# Mutating an antibody Fv against a Roseateles tetratricopeptide repeat protein

The target was a tetratricopeptide repeat protein from Roseateles: MEPGDYYMLGSLRMREAKLESAAQCFEHDIALASKTGTYYFLGSSAIRLADLMLRLNNPSRAKEVMALVDDETGEYIDGAGFRTKAVLLREAEEQLIHRPSAE

The starting Fv, numbered sequentially along each chain: VH: QVQLKESGPGILQPSQTLSLTCSFSGFSLSTSGMGVSWIRQPSGKGLEWLAHIWGRRPNEYNPSLKSRLKISKDTSNNQVFLKITSVDTADTATYYCVQNQPSYWGQGTSVTVSS VL: DIVLTQSPGSLAVSLGQRATISCRASESLLHGGVNVLHWYQQKPGQPPKLLIYRARHLDSGIPDRFSGSGSRTDFTLTINPVEADDVATYYCQQSKGIPLTFGAGTKLEIK

Predicted complex (target, then binder):
């Protein structure tokens, strides 16, 4: 798999509602982009992974991957139907506030 | 540990073909997303990207030089090659091979085209 | 081709002071949500060495007195404090478009 192939595969897995598998694909794309210096899909995979992490109740990881996106306005969106960085950051903070402290 | 080393003819005459070899270790072009670029620098001047070769993607060339450039590889021997046809004095430079990000550079090989 | 314009062409800075080097691109270098602008240091007789990738990320082993900032078309390399070992030429480079292009360089000297 070359850089970008995991982004496309992860996108397909999302359409199939295979959310854990989709998240793994985006994680692999981010890692491969960093290793090879091929950044074309890095921001896209980060935003899609962050959205999935929030759906999977992992707001800490969602925040980590959104830090890879350089758009300071928070309005970056990769494609139709995905939430912006600003919306995702707001949801991640809300999830962290509502976590049981006994955990 | 990534290491790259260039070798070439040192000196050639106008109209000849410049052949360069990049020998490397610490990575393989069979690894997903790996590639090697050639970059040159005339003495005391800036840097000019020439070409890039991937393990599994099409070669990429500087459009201004594309008709004279051919990049190729020998994956099993960890080598990349560059040919520049019809050289002239403007091709005099230090030539580097460079692994993509993280960006590892060879030491460079000096090429002089003397008239 | 994407043109990268560096300024100044050279500068002299006292030891311990701040050096600031600018790189301006002829078009936005945002690609897939990230800035694909990189900074290199080159000392005489040596190949370039990567300092900063994607505008603001330090390469492994680079001291944090080097920093990068900026976005889209306007980028800055900052060296603070400047040390004697920093005498070199600095280049910005973009990897958004083919051909990959470099700025003309900024020569840093100690005054």
């Amino acid at each position: 798999m070359e850089p970008g192939d995991y982004y496309m595969l992860g996108s397909l897995r999302m359409r199939e509602a295979k959310l854990e598998s989709a998240a793994q694909c985006f994680e692999h794309d981010i890692a491969l982009a960093s290793k090879t210096g091929t950044y074309y899909f890095l921001g896209s995979s980060a935003i899609r992974l962050a959205d999935l992490m929030l759906r999977l109740n992992n707001p800490s990881r969602a925040k980590e991957v959104m830090a890879l996106v350089d758009d300071e306005t928070g309005e970056y969106i990769d494609g139709a139907g995905f939430r912006t960085k600003a919306v995702l950051l707001r949801e991640a903070e809300e999830q962290l506030i509502h976590r049981p402290s006994a955990e | 540990q990534v290491q790259l080393k260039e070798s070439g003819p040192g000196i050639l005459q106008p109209s000849q073909t410049l052949s360069l070899t990049c020998s490397f270790s610490g990575f393989s072009l069979s690894t997903s997303g790996m590639g090697v670029s050639w970059i040159r620098q005339p003495s005391g001047k800036g840097l000019e990207w020439l070409a890039h070769i991937w393990g599994r993607r099409p070669n990429e060339y500087n459009p201004s030089l594309k008709s004279r450039l051919k990049i190729s590889k020998d994956t099993s021997n960890n080598q990349v090659f560059l040919k520049i046809t019809s050289v002239d004095t403007a091709d005099t430079a230090t030539y580097y091979c460079v692994q993509n990000q993280p960006s590892y550079w060879g030491q460079g090989t000096s090429v002089t085209v003397s008239s | 081709d994407i043109v990268l314009t560096q300024s100044p062409g050279s500068l002299a800075v006292s030891l311990g002071q701040r050096a600031t080097i600018s790189c301006r691109a002829s078009e936005s270098l945002l690609h897939g949500g990230v800035n694909v602008l990189h900074w290199y240091q080159q000392k005489p007789g040596q190949p370039p060495k990567l300092l900063i990738y994607r505008a603001r990320h330090l390469d492994s082993g680079i001291p944090d007195r080097f920093s990068g900032s900026g976005s889209r078309t306007d980028f800055t390399l900052t060296i603070n404090p400047v040390e004697a070992d920093d005498v070199a030429t600095y280049y910005c480079q973009q990897s958004k478009g083919i051909p990959l292009t470099f700025g003309a360089g900024t020569k840093l000297e100690i005054k």

Every structure and binding outcome here came from a prediction, and none was measured.

## Step 1

The variant with L:L30→A, L:Y53→A, L:R54→N and L:R56→Y was predicted to bind far worse than the starting design, which stayed the reference. L:Y53 had rested against target Y39 (target residues carry no chain prefix), and L:R54 against Y39 and L42. L:R56 had formed a salt bridge with D70 and hydrogen-bonded to the A67 backbone. Removing both arginines plausibly hurt, but the variant could not be placed reliably, so its contacts were unknown.

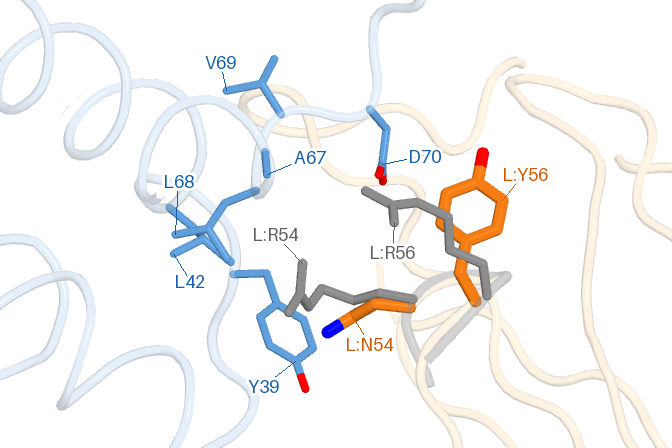
L:R54→N and L:R56→Y laid onto the reference pose near Y39, L42, A67 and D70, with old side chains gray, new ones orange and target residues blue. Dashes in these pictures mark polar contacts in a single prediction; only those that persist from model to model count as bonds in the text.

## Step 2

With L:Y53→F and L:S95→T, the modelled grip neither tightened nor loosened appreciably, and neither mutation was kept. The phenylalanine only grazed Y39, while L:95 made no lasting contact before or after. The tyrosine hydroxyl seemed dispensable in this pose.

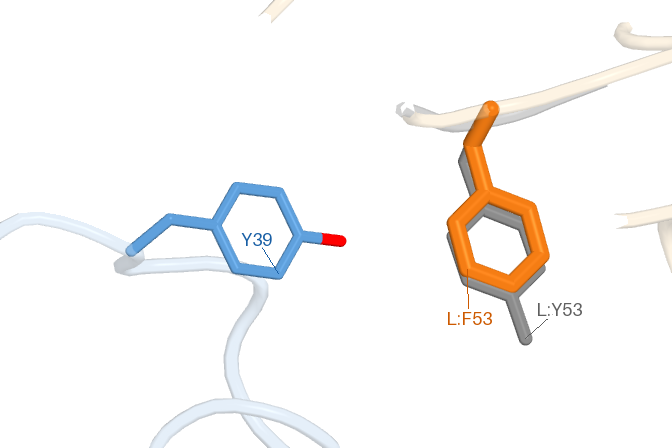
L:Y53→F beside target Y39.

## Step 3

Compared with the reference, the binder carrying H:N100→S and L:R54→V showed a large loss of predicted affinity. H:N100 had hydrogen-bonded to the T36 backbone, and L:R54 had lain across Y39 and L42. Both replacements were shorter and may have fallen out of reach, though no trustworthy pose emerged to check this.

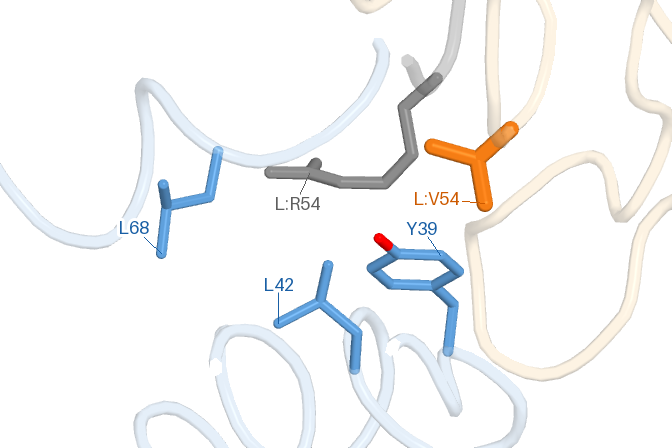
L:R54→V with target Y39, L42 and L68.

## Step 4

For the variant with H:S32→D, H:G33→R, H:R57→V and L:R54→I, the interface was computed to bind far worse. The original heavy-chain residues had held the target's N-terminus, H:S32 at M1 and the others at E2. Like both earlier variants lacking L:R54, this one found no dependable pose. That suggested the arginine mattered, although it was never changed alone.

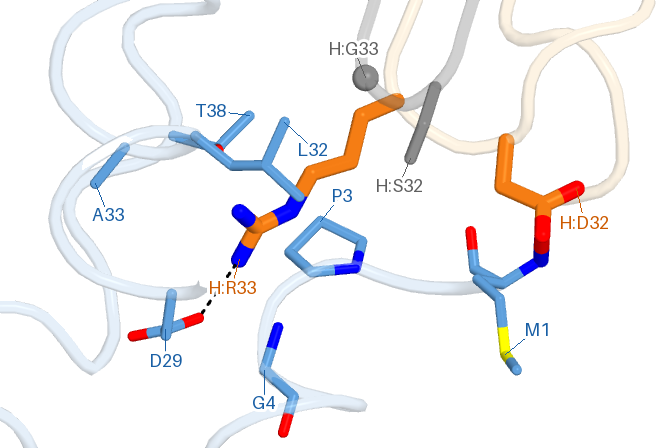
H:G33→R and H:S32→D near target M1, P3, D29 and L32.

## Step 5

The variant with H:W54→R, H:P102→E, L:G32→N and L:I98→F was predicted to bind better, and it became the reference. L:G32 had offered only a backbone hydrogen bond to G43. Asparagine kept it, added another to S44, and used its side-chain amide to reach the Y40 backbone. H:E102 lay against K35 and bonded to its backbone, where proline had hardly made contact. L:F98 reached T38, which isoleucine had not, while H:R54 merely brushed T38, as tryptophan had.

The pose shifted, and the H:N100 side chain lost its bond to T36. Fuller engagement of the target's K35–S44 stretch was a likely explanation for the gain, but no single mutation could be credited.

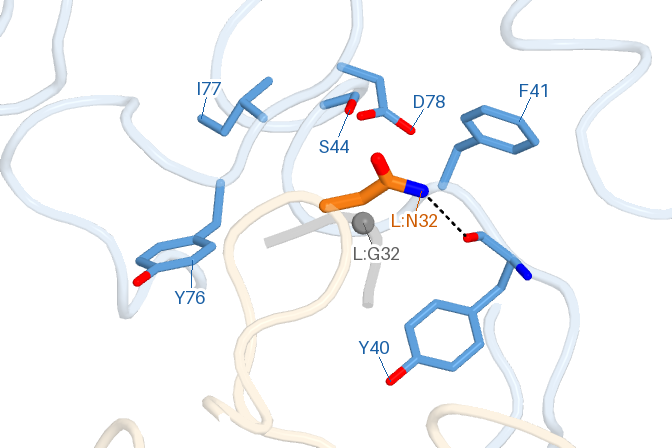
L:G32→N among target Y40, F41, S44, Y76 and D78.

## Step 6

The predicted grip loosened with L:V34→G and L:N35→D. Glycine gave up valine's packing against Y40 and L42. L:N35 had hydrogen-bonded to D70 through both backbone and side chain, whereas aspartate scarcely touched it, probably because the carboxylates repelled each other. Nearby, L:R54 lost its hold on S34 and L42, and L:R56 its bond to A67.

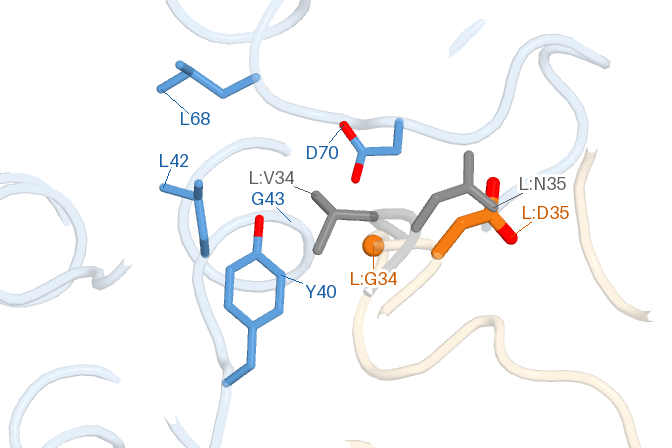
L:V34→G and L:N35→D with target Y40, L42 and D70.

## Step 7

Against the reference, the binder carrying L:S28→I, L:N32→Q, L:G33→Y and L:Y53→H lost predicted affinity. Glutamine reached F41 and S44 but lacked asparagine's bonds to the target backbone. L:Y33 kept the backbone bonds to D70 and D71 and added packing around G43, S44 and I47. L:H53 left K35, and L:I28 stayed out of contact. The pose moved, so the extra bulk in CDR-L1 may have been accommodated at the expense of hydrogen bonding.

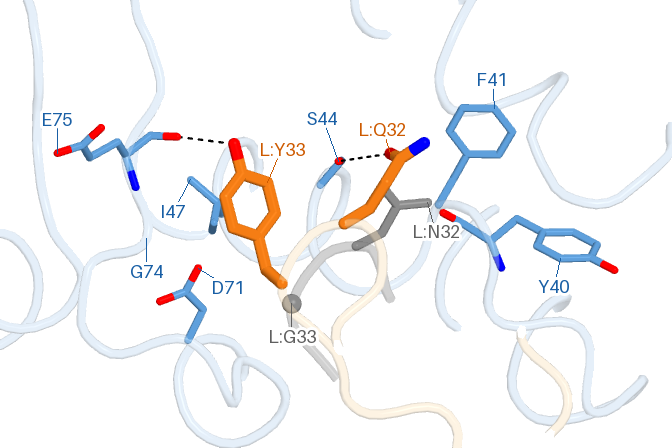
L:G33→Y and L:N32→Q near target F41, S44, I47 and D71.

## Step 8

For the H:G33→Y and H:Q101→N variant, the interface was expected to bind about the same, and the reference stood. Tyrosine settled against E2 and P3, but neighbouring H:S32 lost its bonds to the M1 and E2 backbone. H:N101 gave up packing on S34 yet kept the bonds to K35 and T36, which ran through its main chain. The gains and losses apparently cancelled.

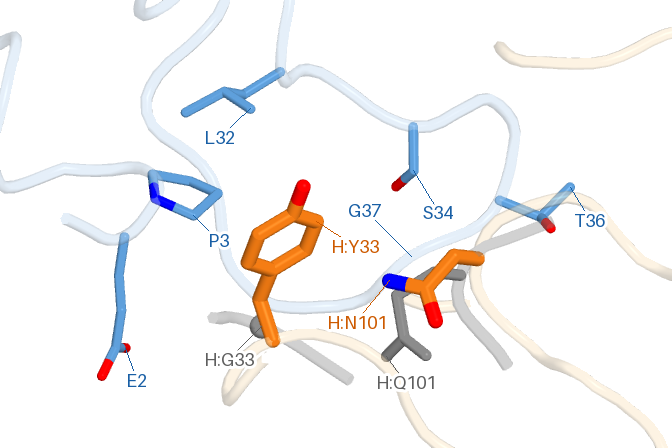
H:Q101→N and H:G33→Y with target E2, P3, S34 and T36.

## Step 9

The variant with H:S32→A, L:G33→D, L:N35→F and L:V36→I was predicted to bind far worse. L:D33 put a negative charge beside D71 and lost the backbone bond to it. L:F35 still leaned on D70 but had no amide to bond with, and H:A32 lacked the hydroxyl that had held M1 and E2. L:I36 met Y40 much as valine had. Repulsion and lost hydrogen bonds were the likely costs.

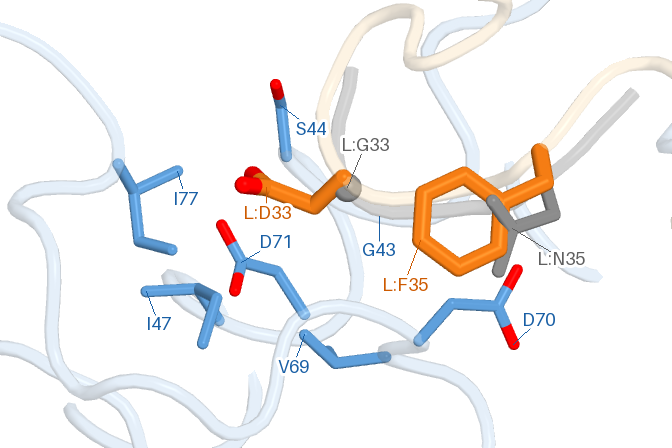
L:G33→D and L:N35→F near target G43, D70 and D71.

## Step 10

With L:S28→Q and L:Y53→F, the modelled grip tightened, and both mutations were carried into a new reference. Glutamine was long enough to rest against Y76, which serine had not reached. L:F53 sat against K35 just as tyrosine had. Further along CDR-L1, L:N32 gained hydrogen bonds to S44 and the D78 backbone, and L:G33 gained a backbone bond to Y76. The loop appeared better seated, although the effects of the two mutations could not be separated.

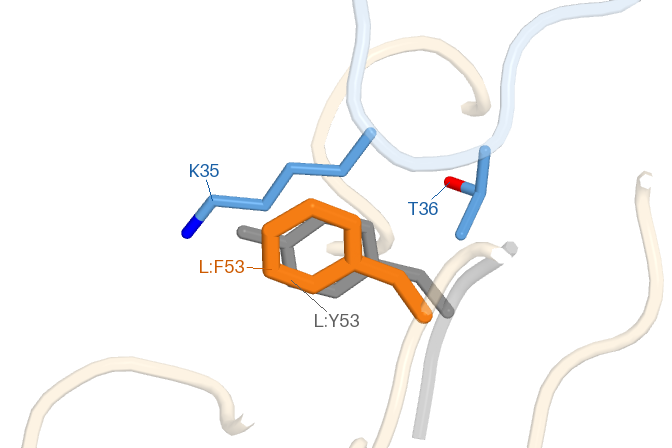
L:Y53→F beside target K35 and T36.

## Step 11

Relative to the new reference, the binder carrying L:Q28→W, L:G33→V, L:R56→E and L:F98→Q showed a large drop in computed affinity. L:E56 replaced the salt bridge to D70 with a like-charge pairing, the most obvious chemical liability. Tryptophan lost Y76, and L:Q98 only skimmed T38. Valine added packing but lost glycine's backbone bonds to D71 and Y76, so filling space at L:33 again brought no evident benefit.

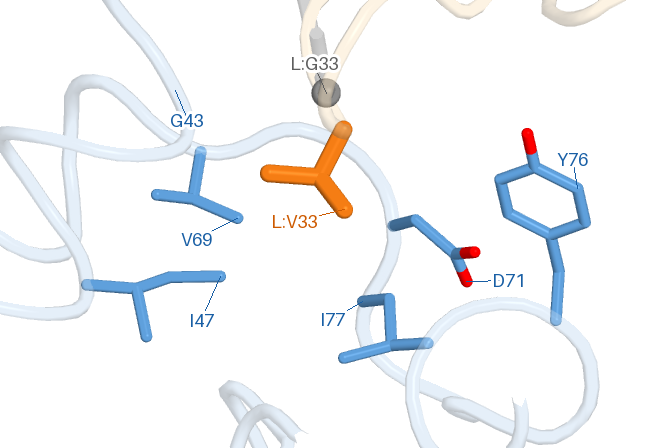
L:G33→V among target G43, I47, V69, D71 and Y76.

## Step 12

For the variant with H:E102→Q, L:N32→D, L:F53→L and L:L100→I, the interface was predicted to bind much more weakly. H:E102 had formed a salt bridge with K35, which neutral glutamine could not, and L:L53 moved from K35 to Y39 as the pose shifted. L:D32 still bonded to S44 but lost the Y40 and D78 backbone, as expected if those bonds needed asparagine's donor group. L:I100 lost only a faint contact with T38.

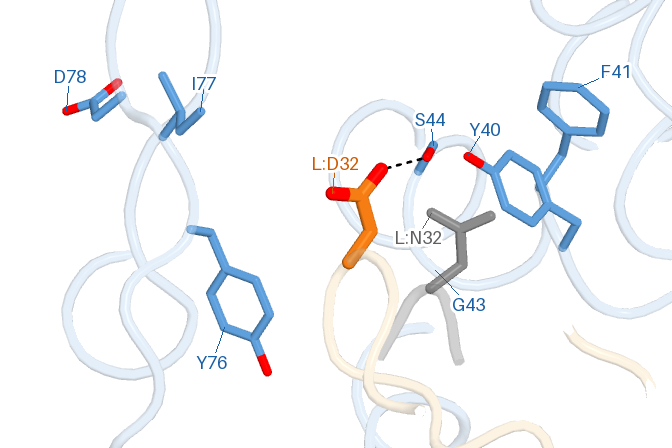
L:N32→D with target Y40, G43, S44 and D78.

## Step 13

The variant with H:R54→F, H:S103→D, L:F53→Y and L:R56→K was modelled as binding worse. H:R54 had hydrogen-bonded to Y39 and packed against it, and phenylalanine did neither. L:K56 kept the D70 salt bridge but missed the A67 backbone, suggesting that arginine's broad guanidinium was needed to span both. L:Y53 stayed on K35. H:D103 added a bond to T36, but H:Q101 lost its own bonds to that residue.

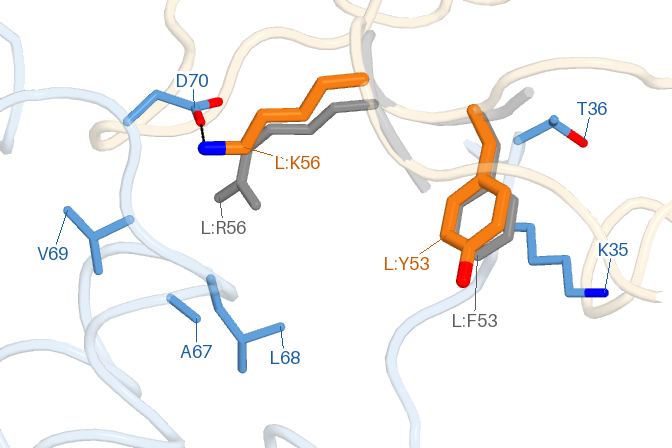
L:R56→K and L:F53→Y near target K35, T36, A67 and D70.

## Step 14

The computed grip loosened sharply with H:S32→H and L:N32→V. Histidine kept the bond to M1, though not the one to E2. Valine simply rested on S44, where asparagine had hydrogen-bonded to Y40, G43, S44, Y76 and D78. Putting a branched, nonpolar side chain into that polar site was the likelier cause, and new contacts elsewhere, including an L:R72 salt bridge to E75, did not compensate.

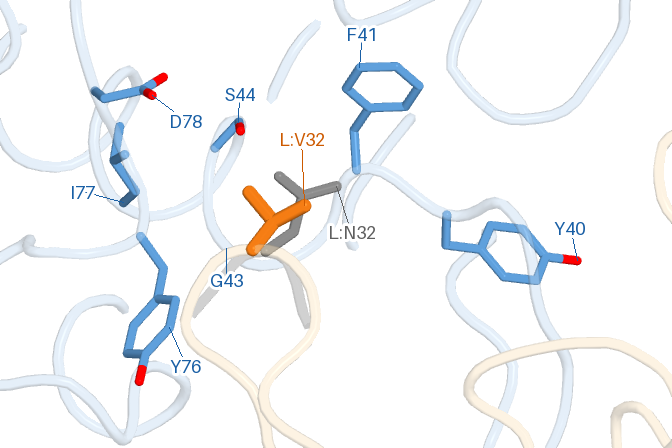
L:N32→V among target Y40, S44, Y76 and D78.

## Step 15

Compared with the reference, the binder carrying L:R56→K and L:F98→R suffered a large loss of predicted affinity. Lysine again held D70 and lost A67. L:R98 kept the packing on T38 and even added a hydrogen bond, but H:N100 and H:Q101 lost their backbone bonds to T36. The damage may therefore have been partly indirect, through CDR-H3, despite a new salt bridge from H:R57 to D5.

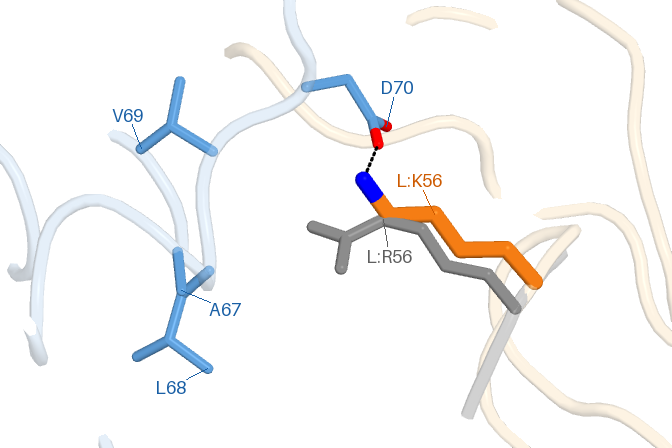
L:R56→K beside target A67, L68, V69 and D70.

## Step 16

For the variant with L:L30→D, L:N32→K, L:D59→A and L:F98→V, the interface was expected to bind far worse. No reliable pose was found, so only the old contacts offered clues. L:L30 had lain against D70, D71 and Y76, an unwelcoming place for another carboxylate. Lysine was unlikely to reproduce the L:N32 network, alanine removed the L:D59 salt bridge to K35, and valine offered T38 less surface.

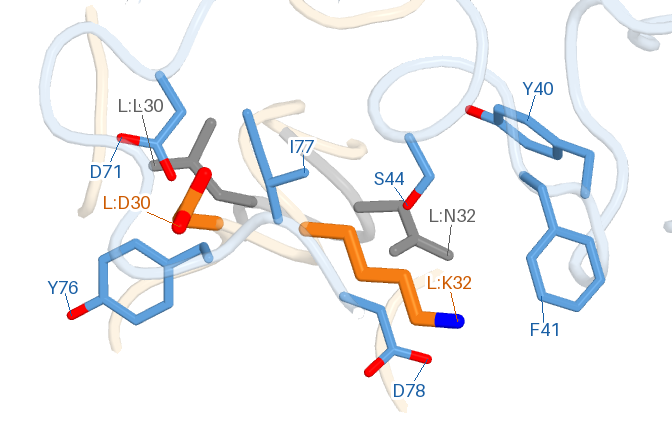
L:N32→K and L:L30→D laid onto the reference pose near target Y40, S44, D71, Y76 and D78.

## Step 17

The variant with H:G33→N, H:E102→V, L:L30→F and L:F53→Y was predicted to bind far worse. Valine removed the H:E102 salt bridge to K35. L:F30 touched D70 and I77 but left D71 and Y76, while L:Q28 and L:N32 also lost contacts with Y76, so the larger ring may have unsettled the loop. H:N33 gained packing on P3, and L:Y53 remained against K35.

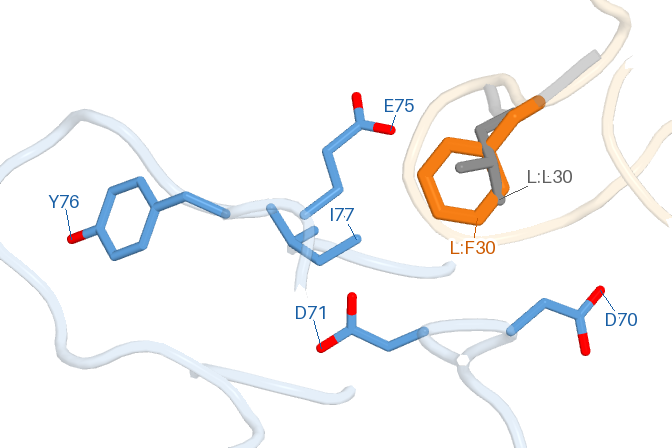
L:L30→F with target D70, D71, Y76 and I77.

## The best design and what the predictions favor

The step 10 design was the best overall and was predicted to bind far better than the start. It carried H:W54→R, H:P102→E, L:S28→Q, L:G32→N, L:Y53→F and L:I98→F.

Its sequence: VH: QVQLKESGPGILQPSQTLSLTCSFSGFSLSTSGMGVSWIRQPSGKGLEWLAHIRGRRPNEYNPSLKSRLKISKDTSNNQVFLKITSVDTADTATYYCVQNQESYWGQGTSVTVSS VL: DIVLTQSPGSLAVSLGQRATISCRASEQLLHNGVNVLHWYQQKPGQPPKLLIFRARHLDSGIPDRFSGSGSRTDFTLTINPVEADDVATYYCQQSKGFPLTFGAGTKLEIK

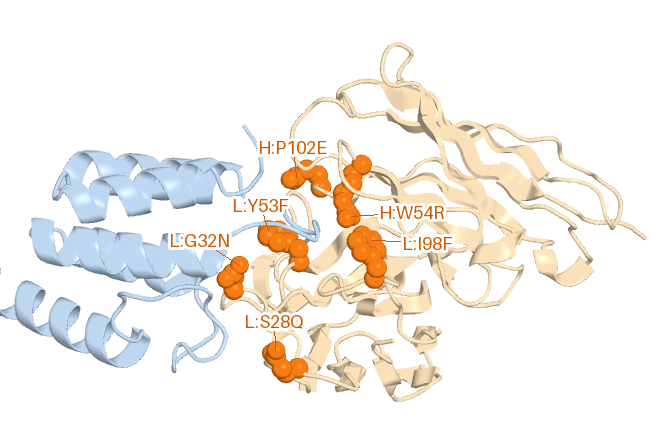
The final complex, with the target pale blue, the binder pale orange and side chains that differ from the start as orange spheres.

Because mutations always came in groups, the preferences at individual positions are inferences. The predictions favor a compact CDR-L1 rich in hydrogen bonds, set between the target's Y40–S44 and D70–D78 segments. That means asparagine at L:32 to link those segments, glycine at L:33 for close backbone pairing, and asparagine at L:35 for D70. Around them, L:Q28 and L:L30 cover Y76, and L:V34 covers L42.

In CDR-L2 they favor arginine at both L:54, against S34, Y40 and L42, and L:56, spanning A67 and D70. Target K35 is best met by the acids H:E102 and L:D59, with phenylalanine at L:53 alongside. The CDR-H3 backbone holds T36, the L:F98 ring covers T38, H:R54 bonds to Y39, and the small hydroxyl of H:S32 suits the N-terminus.

The predictions argue against acidic residues facing D70 or D71, added bulk at L:30 or L:33, and removal of the charges around K35. Even conservative swaps, such as L:N32→Q, L:N32→D and L:R56→K, appeared only in variants with weaker predicted binding, each losing hydrogen bonds to the target's backbone.